The target is the phage gp6-like head-tail connector protein from Bacillota, a member of a family that helps join a phage's head to its tail.

Target sequence: MEDALILEKVKTALGVTGTYQDGTISFYIDEAKAYLKSAGIDQRVINSPASFGVIARGVADLWNYGSGSGQLSPYFKERAMQLSFEKGDGDV

Starting antibody Fv: VH: EVQLVQSGAEVKKPGESLKISCKGSGYTSTFSYFGWVRQMPGKGLEWMGIIYLALGQTRYSPSFQGQVTISADKSITTAYLQWSSLKASDTAMYYCARISKASGGAFVYWGQGTLVTVSS VL: DIVMTQTPLSSPVTLGQPASISCRSSQSVVDSSGDILLSWLQQRPGQPPRLLIYKASNRASGVPDRFSGSGAGTDFTLKISRVEAEDVGVYYCMQSSGMTYTFGGGTKVEIK

Predicted complex (target, then binder):
């Protein structure tokens, strides 16, 4: 269920209509999510609305408007650091 | 218990470079934030910046942006603070600290400090 | 930048008596979750700082219960109910809002 919601949010953010790009965009959604997980962000947070904006930026970076040769931007990395800080795990 | 061990005291001349280190214990996660704090002789605490080890991403205090370089080696859970050209006004105690996210970003664990003396 | 203002600059106290330290922020230090991103540090002479209080009122591990923090809005207080000899040192408030950090100027606690 969250996969379909995230896909629609990302498509809206990218200005993509129709279903032709769904497979490609879903692939990059999964890649962006994997990066956030590697940055220490809990899966529940990754799948929540708190992550939608960061994921959409990551997809835009990686998809690079259909070329598939993009890289995650400094802006994405700053947002990921912020998200990990606010929503990541930690001890006191 | 997490512990932070800093490199030893330094005596330098103006114009020399310097890189000091702060190593987290073997239990320190690569998902850790390290901060650097300056304390000039007889003065209070000043935040210099932070680094997230997992990403190598930094954020600097405006007062220290461009004045120092904060870096890390996540494979050995170590943060670094570096000057390309020291000034006498860089004479201070330098602390590293690990930030806790659960505490709202408090500096929970502190290194022992590295005294840097810059004099001609 | 959020400015943190501490008073008093110095607090000489008789052993066994209370001490109270004030900290005021120039703007809110509350995050979107309602957490107050205000902490208190103790620095004993010749030692690194030590965390006492986080999120305005929570004692850090190993901190005696004679230390308490309180506050709302932009005004915060650290209290020591009965000052002991080992409490001598400088106390700092600190805010951590937005992954930026500001320390208060410090309050020296000393025995009369």
């Amino acid at each position: 269920m969250e996969d379909a919601l995230i896909l629609e949010k990302v498509k809206t953010a990218l200005g993509v209509t129709g279903t032709y790009q769904d497979g490609t965009i879903s692939f990059y959604i999964d890649e962006a999510k994997a990066y956030l997980k590697s940055a220490g962000i809990d899966q529940r947070v990754i799948n929540s609305p708190a992550s939608f904006g960061v994921i959409a930026r990551g997809v835009a970076d990686l998809w690079n408007y259909g070329s598939g040769s993009g890289q995650l931007s400094p802006y994405f990395k700053e947002r990921a650091m912020q998200l990990s800080f606010e929503k990541g795990d930690g001890d006191v | 218990e997490v512990q932070l061990v800093q490199s030893g005291a330094e005596v330098k001349k103006p114009g020399e470079s310097l890189k000091i280190s702060c190593k987290g214990s073997g239990y320190t996660s690569t998902f850790s934030y390290f901060g650097w704090v300056r304390q000039m002789p007889g003065k209070g605490l000043e935040w210099m910046g932070i680094i997230y080890l997992a990403l190598g991403q930094t954020r600097y205090s405006p007062s220290f942006q461009g004045q120092v370089t904060i870096s890390a080696d996540k494979s050995i859970t170590t943060a670094y603070l570096q000057w390309s050209s020291l000034k006498a006004s860089d004479t201070a105690m330098y602390y590293c600290a690990r930030i806790s996210k659960a505490s709202g970003g408090a500096f929970v664990y502190w290194g022992q400090g590295t005294l840097v003396t810059v004099s001609s | 930048d959020i400015v943190m203002t501490q008073t008093p600059l110095s607090s000489p106290v008789t052993l066994g008596q209370p001490a109270s330290i004030s900290c005021r922020s120039s703007q809110s230090v509350v995050d979107s979750s309602g957490d107050i991103l205000l902490s208190w540090l103790q620095q004993r002479p010749g030692q690194p700082p030590r965390l006492l209080i986080y999120k305005a009122s929570n004692r850090a591990s190993g901190v005696p219960d004679r230390f308490s923090g309180s506050g709302a809005g932009t005004d915060f207080t650290l209290k020591i109910s009965r000052v002991e000899a080992e409490d001598v040192g400088v106390y700092y408030c600190m805010q951590s809002s937005g992954m930026t950090y500001t320390f208060g100027g410090g309050t020296k606690v000393e025995i009369k």

The site comprises a helical face bearing E78, M81, S84 and F85, a neighboring patch around Y35 and A39, and the terminal loop ending at V92. Binder residues are marked VH or VL, and unmarked residues are the target's. Numbering is sequential along each chain.

Nothing is measured in a lab: every structure and every effect is a computed prediction. Each candidate is built from, and compared with, the best design so far, called the reference.

## Candidate 1

The VH L55Y, VH R59N variant is predicted to bind less strongly than the reference. In the reference, VH L55 rests against Y35, A39, A80 and M81, while VH R59 forms a salt bridge with E78. The variant cannot be placed reliably. Tyrosine may crowd the patch and asparagine lacks the charge, but these effects cannot be separated.

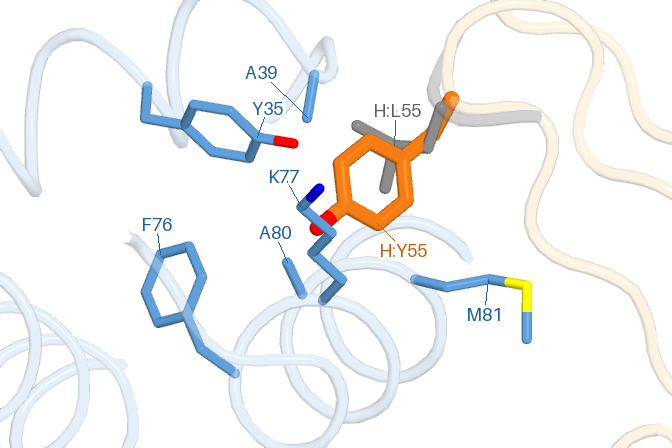
VH L55Y overlaid on the reference pose near Y35, A39 and M81, with the old side chain gray, the new one orange and target residues blue. Throughout, dashed lines are the polar contacts of just the one model drawn; the description keeps to bonds found in a majority of the models.

## Candidate 2

The VH T58V, VH S100E variant, set against the reference, is a roughly equivalent predicted binder and is not kept. VH position 58 only grazes the target with either residue. VH E100 gives up serine's contact with V92, while VH I50 gains one with M81. These changes may be minor or may cancel.

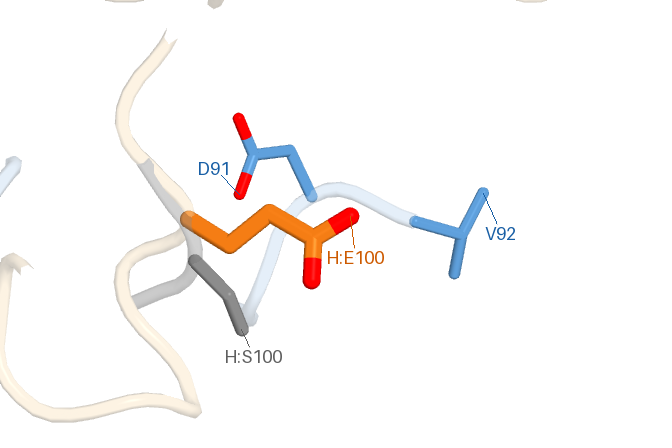
VH S100E with target D91 and V92.

## Candidate 3

For VL M99L, the computed call is worse, and the reference stands. The methionine lies against M81, Q82 and F85, whereas the leucine variant has no dependable pose. Both residues are hydrophobic, so a flexible, unbranched chain may simply fit this version of the interface better.

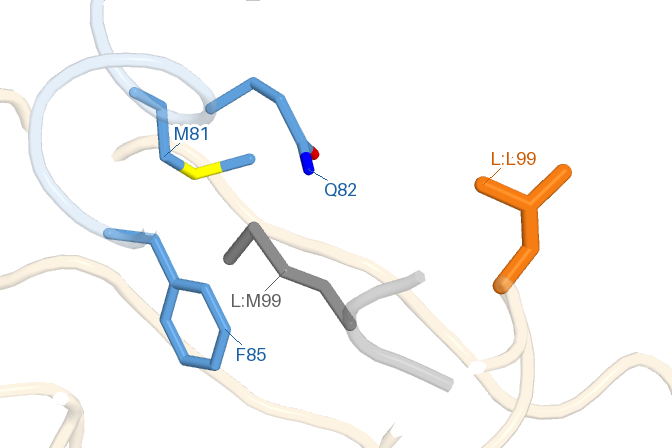
VL M99L overlaid on the reference pose beside M81, Q82 and F85.

## Candidate 4

Relative to the reference, VH Y33F strengthens the predicted association and is carried forward. This CDR-H1 tyrosine packs against M81 and F85 and hydrogen-bonds to their backbone. Phenylalanine keeps the packing without those bonds. A plausible inference is that burying the hydroxyl costs more in lost hydration than its hydrogen bonds repay.

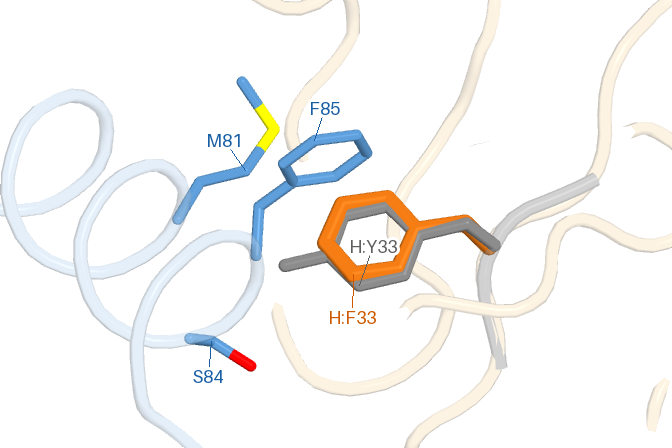
VH Y33F with target M81, S84 and F85.

## Candidate 5

With VH F33N, VH R98G and VL M99L, the variant is predicted to bind far less strongly and is discarded. It removes the ring lying on M81 and F85, deletes the VH R98 salt bridge to D91, and reshapes the VL contact with the helix. No reliable pose results. Losing both hydrophobic surface and charge pairing is probably costly, though no single substitution can be blamed.

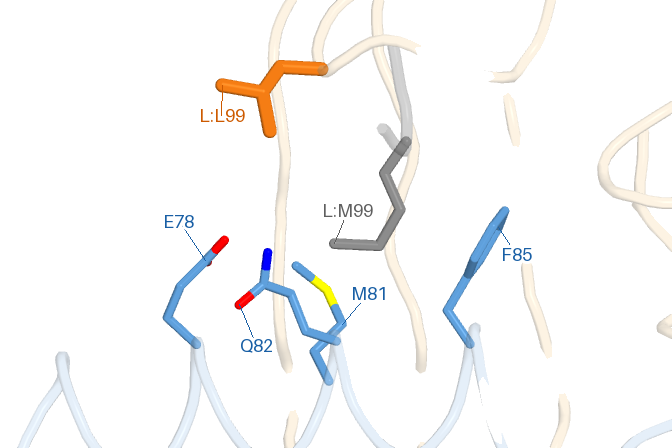
VL M99L superimposed on the reference pose near E78, M81, Q82 and F85.

## Candidate 6

The VH F33I, VH R59K, VH G105M variant is a far weaker predicted binder than the reference, which stays. Isoleucine replaces the flat ring against M81 and F85, lysine replaces the arginine paired with E78, and methionine adds bulk where glycine just brushes F85. Since hydrophobicity and charge are preserved, shape may be the problem, but there is no trustworthy pose to check.

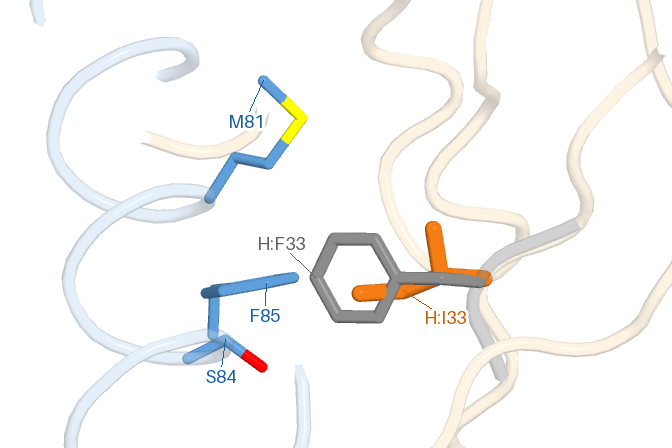
VH F33I overlaid on the reference pose beside M81, S84 and F85.

## Candidate 7

For VH F34M, VL D35N and VL M99L together, the computed call is far worse, and none is kept. Of the original residues, only VL M99 holds steady contacts, with M81, Q82 and F85. The variant's placement is uncertain, and the contacts do not explain so large a loss. The other two positions might support loop shape.

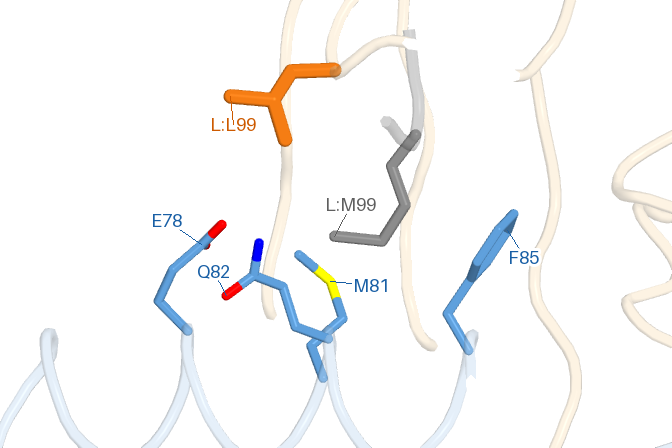
VL M99L laid onto the reference pose with E78, M81, Q82 and F85.

## Candidate 8

Relative to the reference, VH Q57V, VH G105N and VL G98T strengthen the predicted association, and all three are carried forward. VH V57 keeps packing against K77 and M81 but loses glutamine's hydrogen bond to E78. VH N105 now rests on F85 and hydrogen-bonds to its backbone, and VL T98 makes a new, faint contact with it.

Nearby, VL Y101 also reaches F85, VH K101 trades packing on F85 for hydrogen bonds to the S84 and F85 backbone, and VH F31 leaves S38. Fuller engagement of the helix end may explain the gain, but credit belongs to the set.

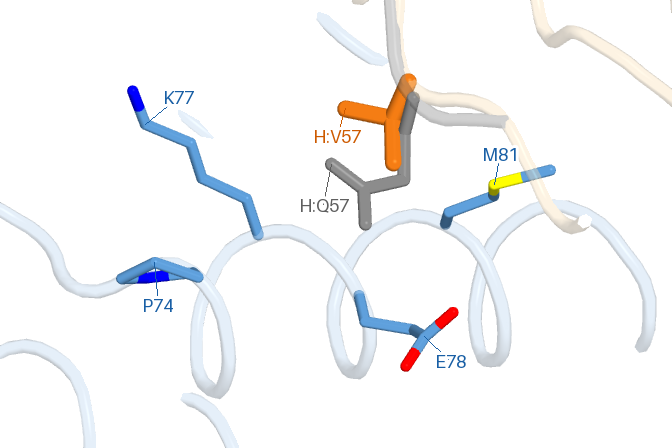
VH Q57V with target K77, E78 and M81.

## Candidate 9

VL M99L is assessed on this new reference, and the variant is predicted to bind about as strongly. Leucine keeps the contacts with M81, Q82 and F85, and VH Y109 gains a hydrogen bond to the V92 backbone. Methionine is retained. The contrast with candidate 3 shows that context matters: a better-supported interface may tolerate a change of shape.

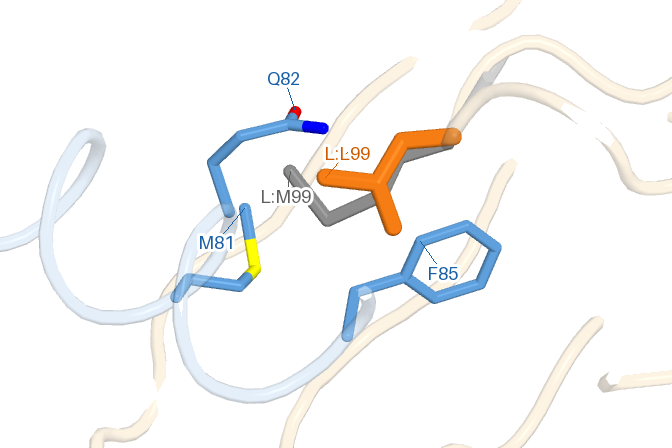
VL M99L with target M81, Q82 and F85.

## Candidate 10

The VH F31S, VH F33L, VH I99R variant, set against the reference, is a weaker predicted binder and is dropped. VH S31 keeps G40 but loses A39, and VH L33 keeps F85 but loses M81 and S84. VH R99 exchanges packing on F85 for contact and hydrogen bonds with S84.

Elsewhere, VH A54 replaces VH Y52 in packing on A39, and VH K101 loses its bond to F85. K87 gains a salt bridge with VL D35 but sits near the like-charged VL K55. The new polar contacts apparently do not repay the lost hydrophobic packing.

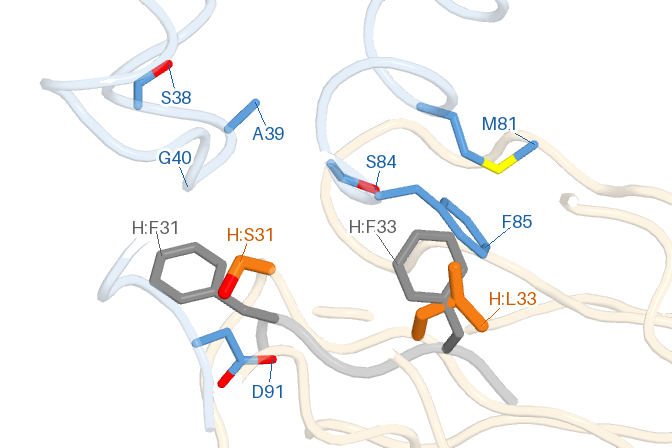
VH F31S and VH F33L with target A39, G40, M81, S84 and F85.

## Candidate 11

For VH S29N, the computed call is no clear difference, so serine stays. It has no stable target contact, and asparagine only skims G90, D91 and V92. Such glancing contact with a terminal loop probably contributes little.

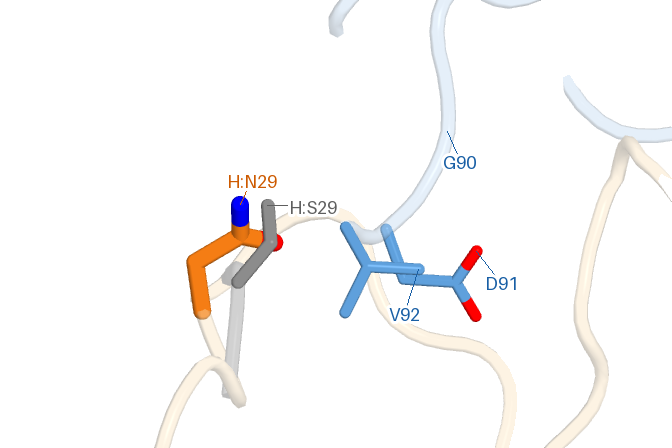
VH S29N with target G90, D91 and V92.

## Candidate 12

Relative to the reference, VH A102R leaves the predicted association about the same and is not adopted. Neither side chain contacts the target consistently here. Even within CDR-H3, added size and charge can evidently matter little without a partner.

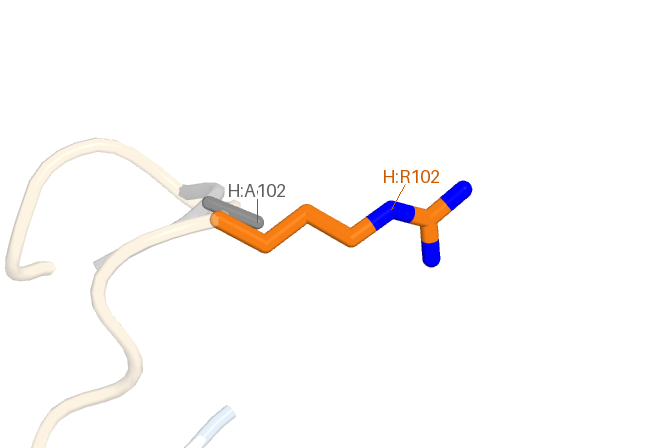
VH A102R, with no target residue close enough to draw.

## Candidate 13

The VH N105D variant is predicted to bind far less strongly than the reference, so asparagine stays. Its amide can donate a hydrogen bond to the F85 backbone. Aspartate is similar in size but cannot donate, and would bring negative charge toward carbonyl oxygens at the helix end. This is a likely cause, although the variant yields no reliable pose.

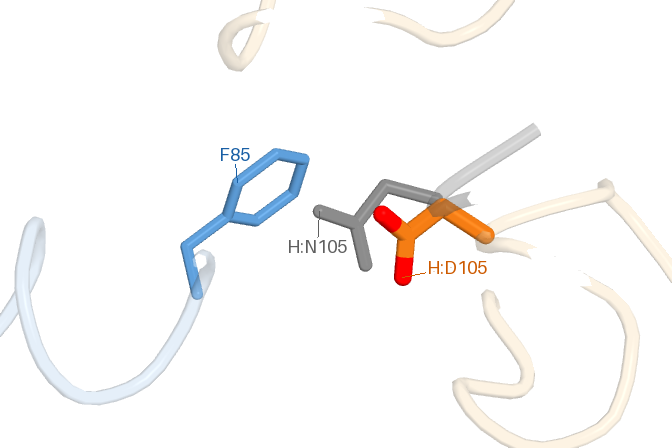
VH N105D overlaid on the reference pose beside F85.

## Candidate 14

The VH L55T, VL S96I variant is a stronger predicted binder and becomes the reference. The smaller VH T55 keeps Y35 and A39 while releasing A80 and M81. VL I96 packs against F85, which serine hardly reaches. VH I50 also meets F85, and D91 gains packing from VH I99 and a hydrogen bond from the VH F33 backbone. Better burial of the F85 ring is a reasonable explanation, but neither substitution is tested alone.

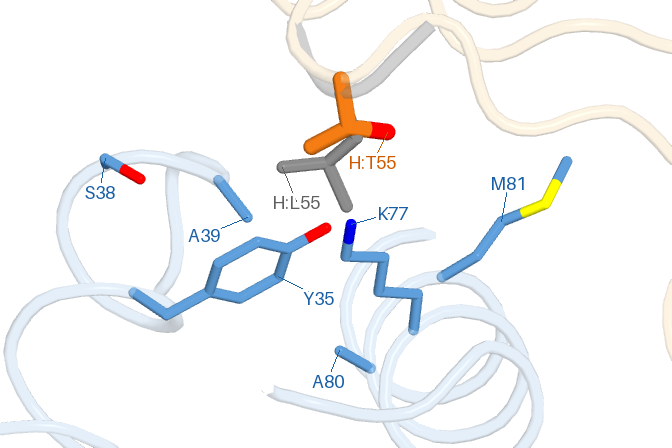
VH L55T with target Y35, A39, A80 and M81.

## Candidate 15

For VH K101N, the computed call is worse, and lysine stays. Lysine lies along F85 and D91, hydrogen-bonds to the S84 and G90 backbone, and pairs its own backbone with that of D91. Asparagine bonds only to the F85 backbone. VH F33 and VH I99 also lose D91, and VH S100 loses its bond to V92, suggesting that lysine's reach helps hold the terminal loop in place.

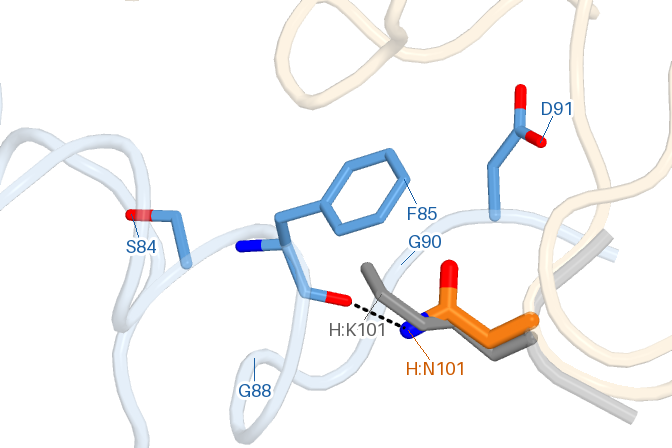
VH K101N with target S84, F85, G90 and D91.

## Candidate 16

Relative to the reference, VL M99W weakens the predicted association and is not kept. Tryptophan retains M81, Q82 and F85 and adds E78, while VH I50 gains M81. However, D91 loses its contacts with VH F33 and VH I99. The bulky ring may shift the fit, improving local contact at the loop's expense.

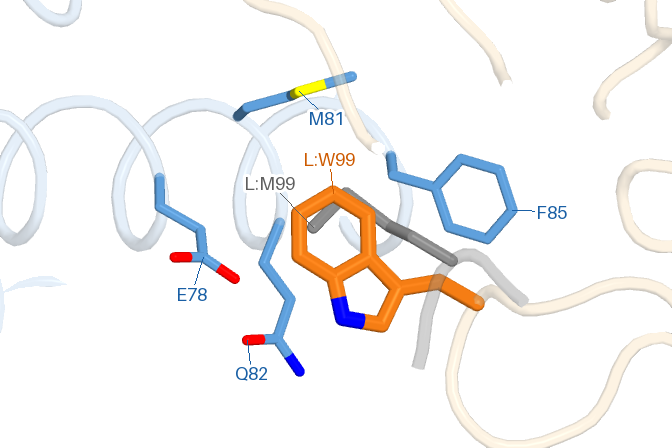
VL M99W with target E78, M81, Q82 and F85.

## What the predictions favor

The best design is candidate 14, carrying VH Y33F, VH L55T, VH Q57V, VH G105N, VL S96I and VL G98T. It is predicted to bind far better than the start, with moderate confidence in the modelled interface.

Final sequences: VH: EVQLVQSGAEVKKPGESLKISCKGSGYTSTFSFFGWVRQMPGKGLEWMGIIYLATGVTRYSPSFQGQVTISADKSITTAYLQWSSLKASDTAMYYCARISKASGNAFVYWGQGTLVTVSS VL: DIVMTQTPLSSPVTLGQPASISCRSSQSVVDSSGDILLSWLQQRPGQPPRLLIYKASNRASGVPDRFSGSGAGTDFTLKISRVEAEDVGVYYCMQISTMTYTFGGGTKVEIK

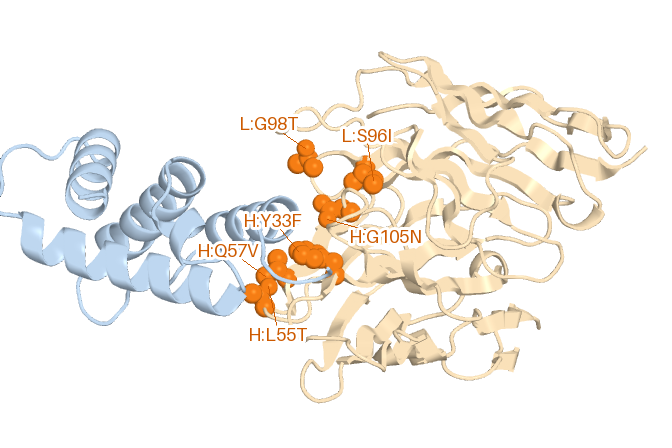
The final complex, with the target pale blue, the binder pale orange and side chains that differ from the start as orange spheres.

The predictions favor a hydrophobic enclosure around F85 and M81. Phenylalanine at VH 33 and methionine at VL 99 touch both, while VH I50, VH I99, VL I96 and VL Y101 surround F85. VH V57 and VH Y52 meet M81, and the latter joins VH F31 and VH T55 on the A39 patch.

Around this core, they favor hydrogen-bond donors for the target backbone, notably asparagine at VH 105 and lysine at VH 101. Arginines at VH 59 and VH 98 pair with E78 and D91, though neither is tested alone.

They disfavor a ring hydroxyl at VH 33, negative charge at VH 105, a short amide at VH 101 and tryptophan at VL 99, where leucine's effect depends on context. Nonaromatic residues at VH 33 also look best avoided, although that evidence comes only from combined substitutions.